# Side-chain swaps in a minibinder against a Bacillus cereus group protein

The target was Group-specific protein from the Bacillus cereus group, possibly a single domain of it.

Target sequence: MIFTITKKFILAKVEEKQKCNMYTLLDTENHNKSVIFGLKTDEVFETLKVVEIDMDMRIQNERLTLQNGEKVYKDTATMFVKSIRKVKE

Starting binder sequence: NLLSKKEKEEIRDYAIDAAQDYPGSGFVVNRAYRIILLVDDNIDDEEIIKLSNELISIVKQLQ

Structure prediction before any mutation:
Amino acid sequence: MIFTITKKFILAKVEEKQKCNMYTLLDTENHNKSVIFGLKTDEVFETLKVVEIDMDMRIQNERLTLQNGEKVYKDTATMFVKSIRKVKE
Amino acid sequence: NLLSKKEKEEIRDYAIDAAQDYPGSGFVVNRAYRIILLVDDNIDDEEIIKLSNELISIVKQLQ
């Protein structure tokens, strides 16, 4: 299941990688820090400014074989930045 | 103090590469995210080691 949410964050860092960007985001209310991967962007952003982000949230049931051979099924939630934009002041 | 700066950078790079290679796996992506945060805050070398070992095992299963 994939759904898209739009939310504002404080942008702490953008780090470009080969296939994606890494976005370090702070919650605007409590400043909890998160790292979220996402699409690359040609736009340059100032750090420590509020940005608006569209992100996909993927929820799926995954199977994993543990090191001891045991199989576990777990619901996982992941986030992926689809777009980022400056917020008007 | 269980990991050198170079070892932390190598683990961080591995986590980033794994997340780029398996973006649809929550087992991979969520561990990579946590590794990166711990490395960047330079805290909890034991948790970094644990998560990196788990990540390596998961990636081997996905290959």

Every structure and every change in binding described here came from computation, with nothing measured in the lab.

## 1. Serine in place of Asn30, methionine in place of Tyr33

These two swaps in the binder's second helix were predicted to strengthen binding over the starting design. Tyr33 had rested against target Val35, whereas methionine reached both Val35 and Phe37. Serine gave up the hydrogen bond from Asn30 to the backbone of target Ala77. Better coverage of the hydrophobic patch may have outweighed that loss, although the swaps were not separated. This variant became the reference, the design on which further swaps were made.

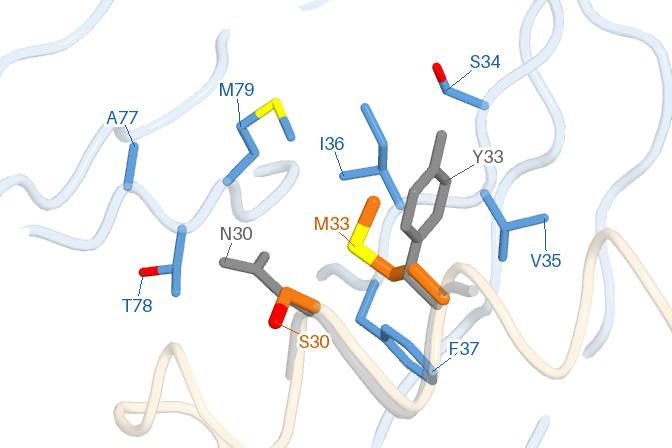
Binder Met33 and Ser30 replacing Tyr33 and Asn30 near target Val35, Phe37 and Ala77, with old side chains gray, new ones orange and target residues blue. Here and below, any dashes link polar atoms that lie close in one sampled model; the text follows the consensus of the predictions, so the two can differ.

## 2. Leucine in place of Ala19

With leucine at this first-helix position, the modelled interface deteriorated sharply. Both side chains touched target Phe37, so the extra bulk found no new partner, and binder Asp21 lost its salt bridge to target Lys19. The space beside the aromatic ring probably suited a methyl group better than a large side chain. Ala19 stayed.

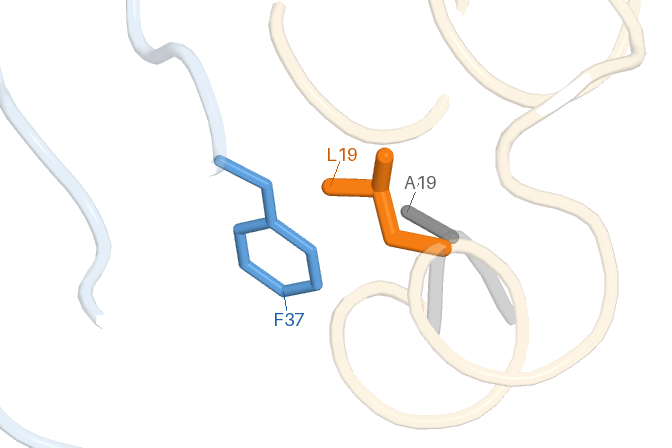
Leucine in place of binder Ala19, beside target Phe37.

## 3. Valine in place of both Ile16 and Ser25

The double valine variant was computed to be highly unfavorable. In the first helix, Val16 still met target Lys17 and Met22, as isoleucine had. In the loop, Val25 could not reproduce serine's hydrogen bond to target Glu62 and only grazed that residue. The binder also shifted on the target. Either thinner packing or the missing hydroxyl could have been responsible, and neither swap was kept.

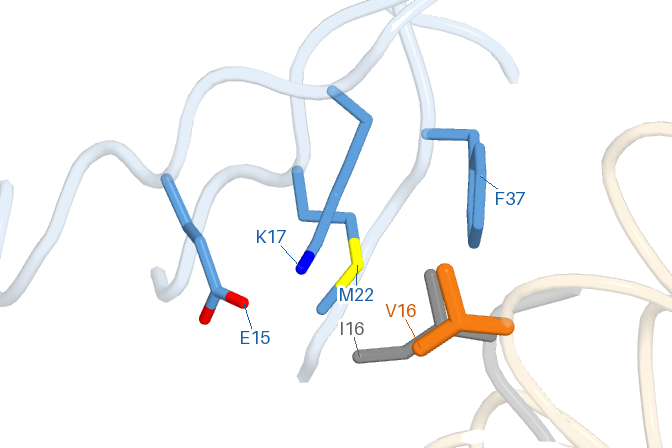
Valine in place of binder Ile16, among target Glu15, Lys17, Met22 and Phe37.

## 4. Valine in place of Met33

Valine at position 33 was predicted to improve binding greatly. It lay against target Val35 and Phe37 just as methionine had. Elsewhere, binder Ile36 lost touch with target Val35, and binder Asp40 came near the similarly charged target Glu15, so the contacts did not explain the gain. Possibly a compact, branched side chain fitted the patch more snugly and had less flexibility to lose. This variant became the reference.

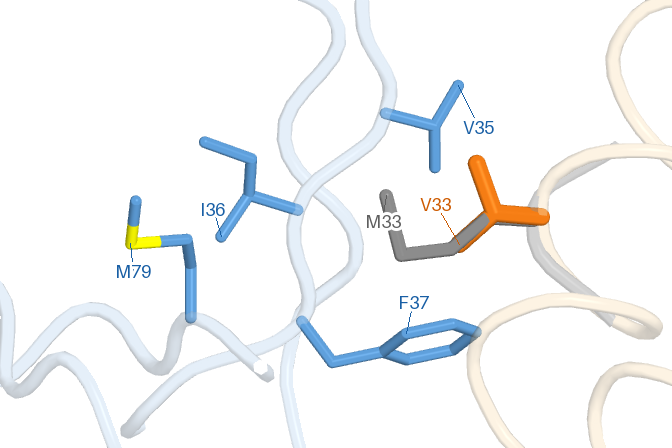
Valine in place of binder Met33, with target Val35, Ile36, Phe37 and Met79.

## 5. Glutamate in place of Gln20, arginine in place of Lys60

Together, these swaps left predicted binding about the same. Like glutamine, Glu20 in the first helix hydrogen-bonded to the target's loop backbone at Gln18, Lys19 and Cys20, and it added packing against Gln18. Binder Asp40 no longer sat close to target Glu15. Position 60, in the binder's third helix, made no lasting target contact with either side chain. The reference was unchanged.

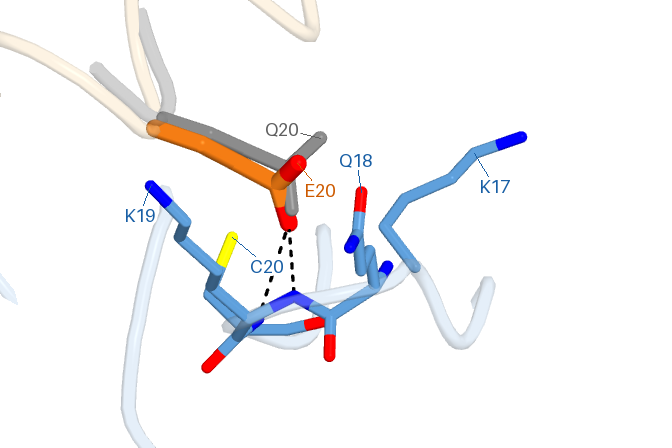
Glutamate in place of binder Gln20, beside target Lys17, Gln18, Lys19 and Cys20.

## 6. Lysine in place of Leu37

Lysine at this second-helix site was predicted to weaken binding. Leucine had leaned on target Lys33 and Val35; lysine kept Lys33 and hydrogen-bonded to its backbone, but let go of Val35. Although binder Ile36 regained Val35, hydrogen bonds disappeared from binder Gln20, Ser25 and Gln61 to target Cys20, Glu62 and Thr65, respectively. Trading hydrophobic contact for a positive charge beside a target lysine was a plausible cost. Leu37 was retained.

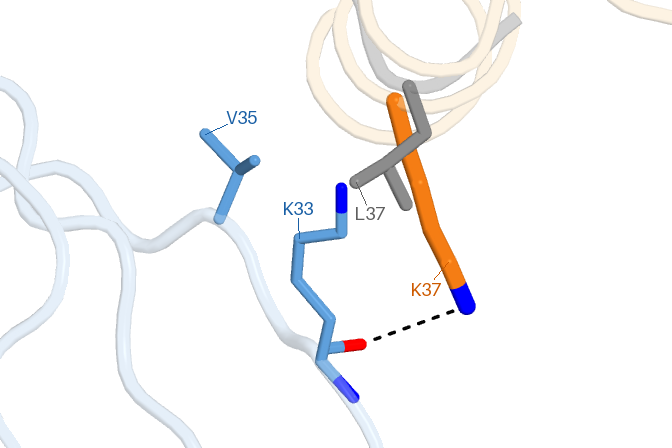
Lysine in place of binder Leu37, next to target Lys33 and Val35.

## 7. Lysine in place of Gln20

This single swap was predicted to impair binding severely. Glutamine had held the target backbone from Gln18 to Cys20, but the lysine variant could not be placed reliably on the target, so its contacts were unknown. Lost hydrogen bonds and repulsion from target Lys17 and Lys19 were both possible causes. The reference kept Gln20.

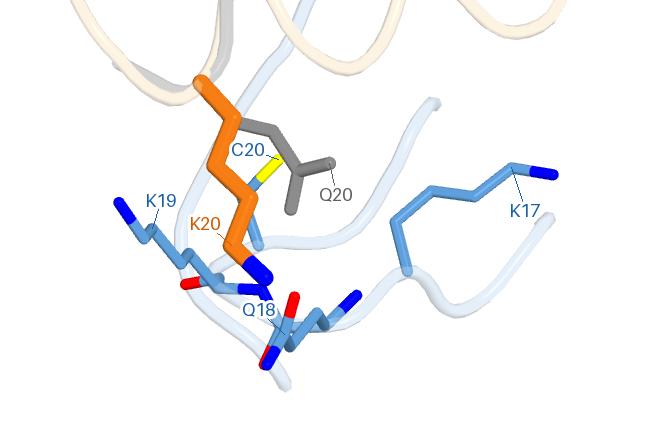
Lysine in place of binder Gln20, with the variant overlaid on the reference's pose beside target Lys17, Gln18, Lys19 and Cys20.

## 8. Glutamate in place of Gln20

On its own, the glutamate swap was computed to be roughly neutral. As in variant 5, it preserved the hydrogen bonds to the target loop and added packing on target Gln18, while binder Asp40 was no longer near target Glu15. This lysine-bearing loop apparently tolerated a negative side chain shaped like glutamine without rewarding the charge. Gln20 again stayed.

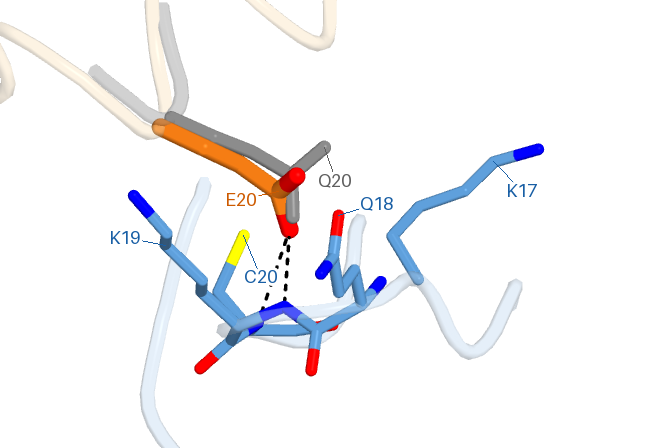
Binder Glu20 replacing Gln20, shown with target residues Lys17 through Cys20.

## 9. Serine in place of Gly24, glutamine in place of Gly26

The modelled interface deteriorated when both glycines were replaced. These positions, in the loop and at the start of the second helix, kept their backbone hydrogen bonds to target Gln60 and Glu62. Ser24 added contact with target Arg58, and Gln26 with target Thr76 and Thr78, but binder Val29 lost its hold on Thr78. Glycine may have allowed a turn or close approach that side chains hindered. Both swaps were dropped.

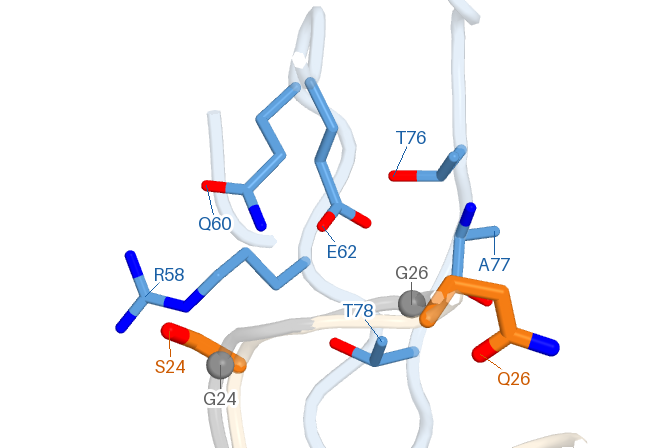
Binder Ser24 and Gln26 replacing glycines, near target Arg58, Gln60, Glu62, Thr76 and Thr78.

## 10. Asparagine in place of Ser30, valine in place of Ile36

This pair of second-helix swaps was computed to be favorable. Serine had made no stable contact, and asparagine restored the hydrogen bond to the backbone of target Ala77. Val36 touched target Met22 and Val35, where isoleucine had touched Met22 and Phe37. Binder Ala32 now reached target Phe37, and binder Phe27 reached target Thr76.

Binder Gln20 lost its hydrogen bond to target Cys20, while the like-charge pairing of binder Asp40 and target Glu15 disappeared. The restored bond, the repacking or both may have helped. This variant became the reference.

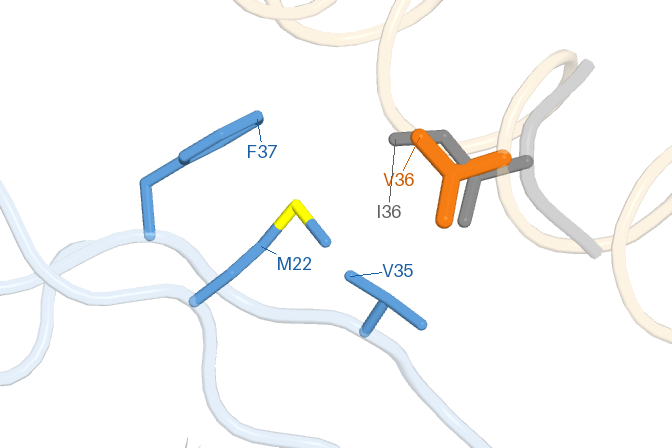
Valine in place of binder Ile36, with target Met22, Val35 and Phe37.

## 11. Leucine in place of Arg12, methionine in place of Leu37

These swaps were predicted to weaken binding. Arg12, in the first helix, had formed a salt bridge with target Glu15 despite lying near target Lys13 and Lys17; leucine found no steady partner. Met37 kept target Lys33 and Val35 and added Ser34. Binder Gln20 regained its bond to target Cys20, but the new contacts of binder Phe27 and Ala32 vanished. The missing salt bridge was a reasonable suspect, though not an isolated one. The reference stood.

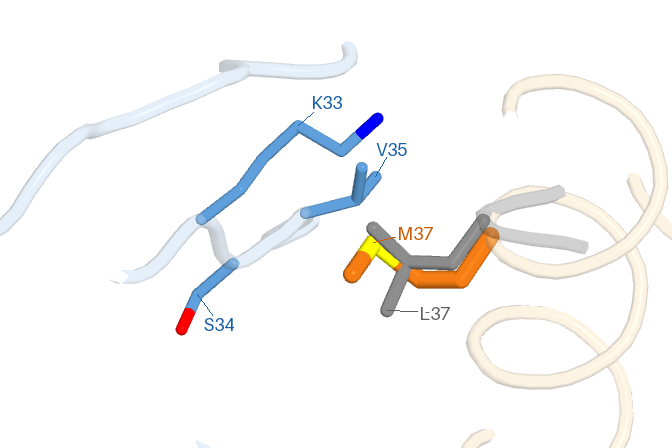
Methionine in place of binder Leu37, along target Lys33, Ser34 and Val35.

## 12. Asparagine in place of Val33

Asparagine at position 33 was predicted to impair binding. It maintained contact with target Val35 and Phe37 and even added a hydrogen bond to the Val35 backbone. That bond probably failed to repay the cost of stripping water from an amide on a hydrophobic patch. Val33 remained.

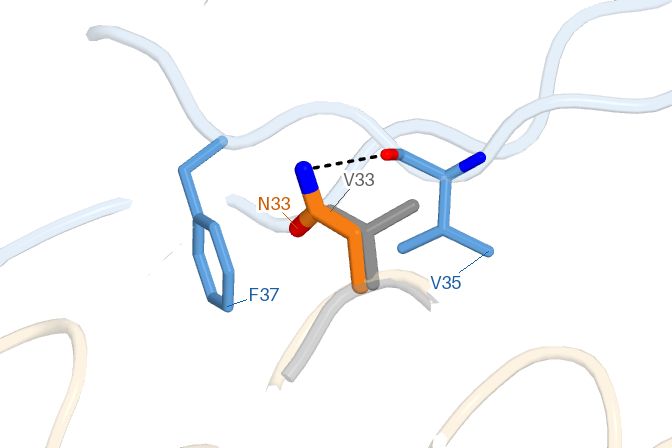
Asparagine in place of binder Val33, beside target Val35 and Phe37.

## 13. Glutamine in place of Ala19, tyrosine in place of Asn30

With these two larger side chains, the modelled interface deteriorated badly. Gln19 touched target Phe37 as alanine had, while Tyr30 lost the hydrogen bond to target Ala77 and made no lasting contact instead. Crowding at position 19 would agree with variant 2, but tyrosine could also have contributed. Neither swap was carried forward.

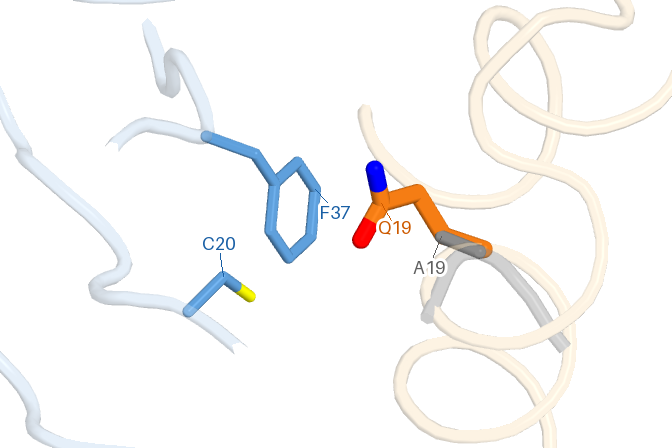
Glutamine in place of binder Ala19, near target Cys20 and Phe37.

## 14. Alanine in place of Gly26, isoleucine in place of Leu37

This chemically modest pair was computed to be strongly unfavorable. Ala26 kept the backbone bond to target Glu62 and touched target Thr76. Binder Phe27 lost Thr76 while gaining its own backbone bond to Glu62. Ile37 held target Val35 but not Lys33, and binder Ala32 parted from target Phe37. As in variant 9, a side chain at position 26 may have displaced a neighbor, although the altered branching at 37 could equally have mattered. The reference was kept.

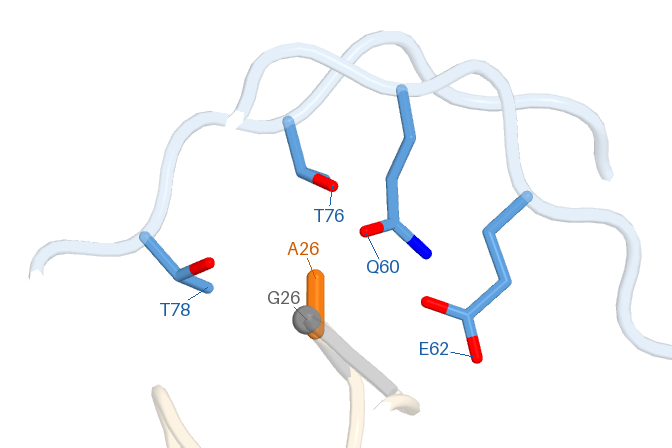
Alanine in place of binder Gly26, among target Gln60, Glu62, Thr76 and Thr78.

## 15. Tyrosine in place of Phe27, alanine in place of Val33

Binding was predicted to weaken with these second-helix swaps. Phe27 had spread across target Glu62, Arg63, Leu64, Lys74 and Thr76; tyrosine packed only against Lys74 and Thr76, with a backbone bond to Glu62. Ala33 retained target Phe37 but lost Val35.

Binder Gly24 and Gln61 also lost hydrogen bonds, and binder Asp40 approached target Glu15 again. New contacts from binder Gly26 to target Thr78 and binder Val29 to target Phe37 evidently did not compensate. Reduced packing at either swapped site could have explained the result, and both swaps were discarded.

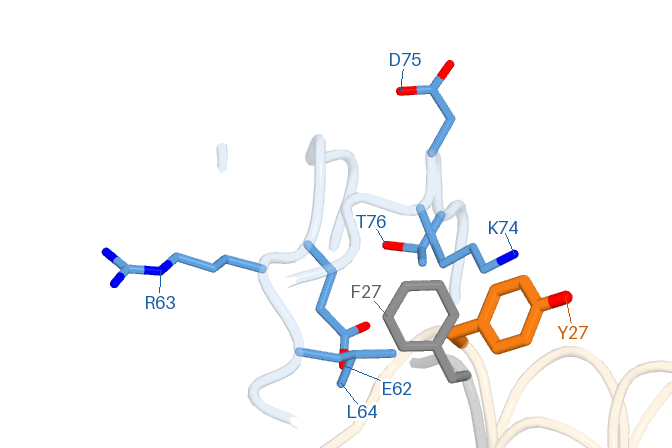
Tyrosine in place of binder Phe27, with target Glu62, Arg63, Leu64, Lys74 and Thr76.

## 16. Threonine in place of Val33, isoleucine in place of Val39

These swaps made little difference to predicted binding. Thr33 covered target Val35 and Phe37 as valine had, although binder Ala32 lost its contact with Phe37. Position 39, also in the second helix, had no steady target partner before or after. Threonine shares valine's branched shape, which suggested that shape mattered at position 33, unless the two swaps offset each other. The reference did not change.

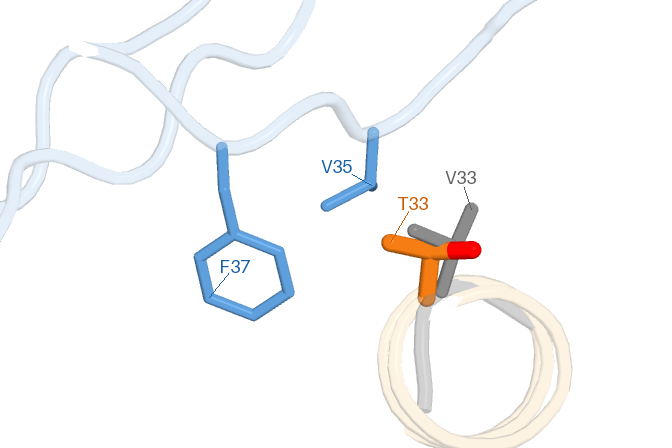
Threonine in place of binder Val33, next to target Val35 and Phe37.

## The best design and what the predictions favored

Variant 10 was the best overall, with a confidently modelled interface and much stronger predicted binding than the start. Because Asn30 had been restored, it differed only by valine in place of Tyr33 and valine in place of Ile36.

Final binder sequence: NLLSKKEKEEIRDYAIDAAQDYPGSGFVVNRAVRIVLLVDDNIDDEEIIKLSNELISIVKQLQ

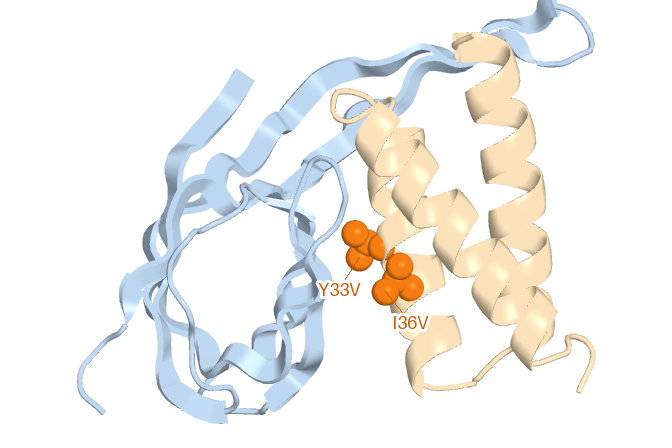
The whole final complex, with the target pale blue, the binder pale orange and the changed side chains, Val33 and Val36, as orange spheres.

The predictions favored compact nonpolar side chains over the target's strand surface at Met22, Val35 and Phe37, which the binder covered with Ile16, Ala19, Ala32, Val33, Val36 and Leu37. Single swaps supported alanine over leucine at 19, valine over methionine or asparagine at 33, and leucine over lysine at 37. Threonine appeared tolerable at 33, while valine at 36 was favored only as part of a pair.

Against the target strands carrying Gln60 to Thr65 and Lys74 to Thr78, the favored design kept Gly24 and Gly26 for backbone hydrogen bonds, Phe27 for broad aromatic packing and Asn30 for its bond to target Ala77. It also kept Arg12 opposite target Glu15. These preferences all came from paired swaps and were less certain. At the target's Lys17 to Cys20 loop, binder position 20 did best with glutamine or glutamate, which hydrogen-bonded to the backbone.

On the binder, the predictions argued against bulk at 19, lysine at 20 or 37, asparagine at 33 and, more tentatively, any replacement of Gly26. Added contacts often came with weaker predicted binding, and the largest gain came from a smaller side chain that kept the same partners.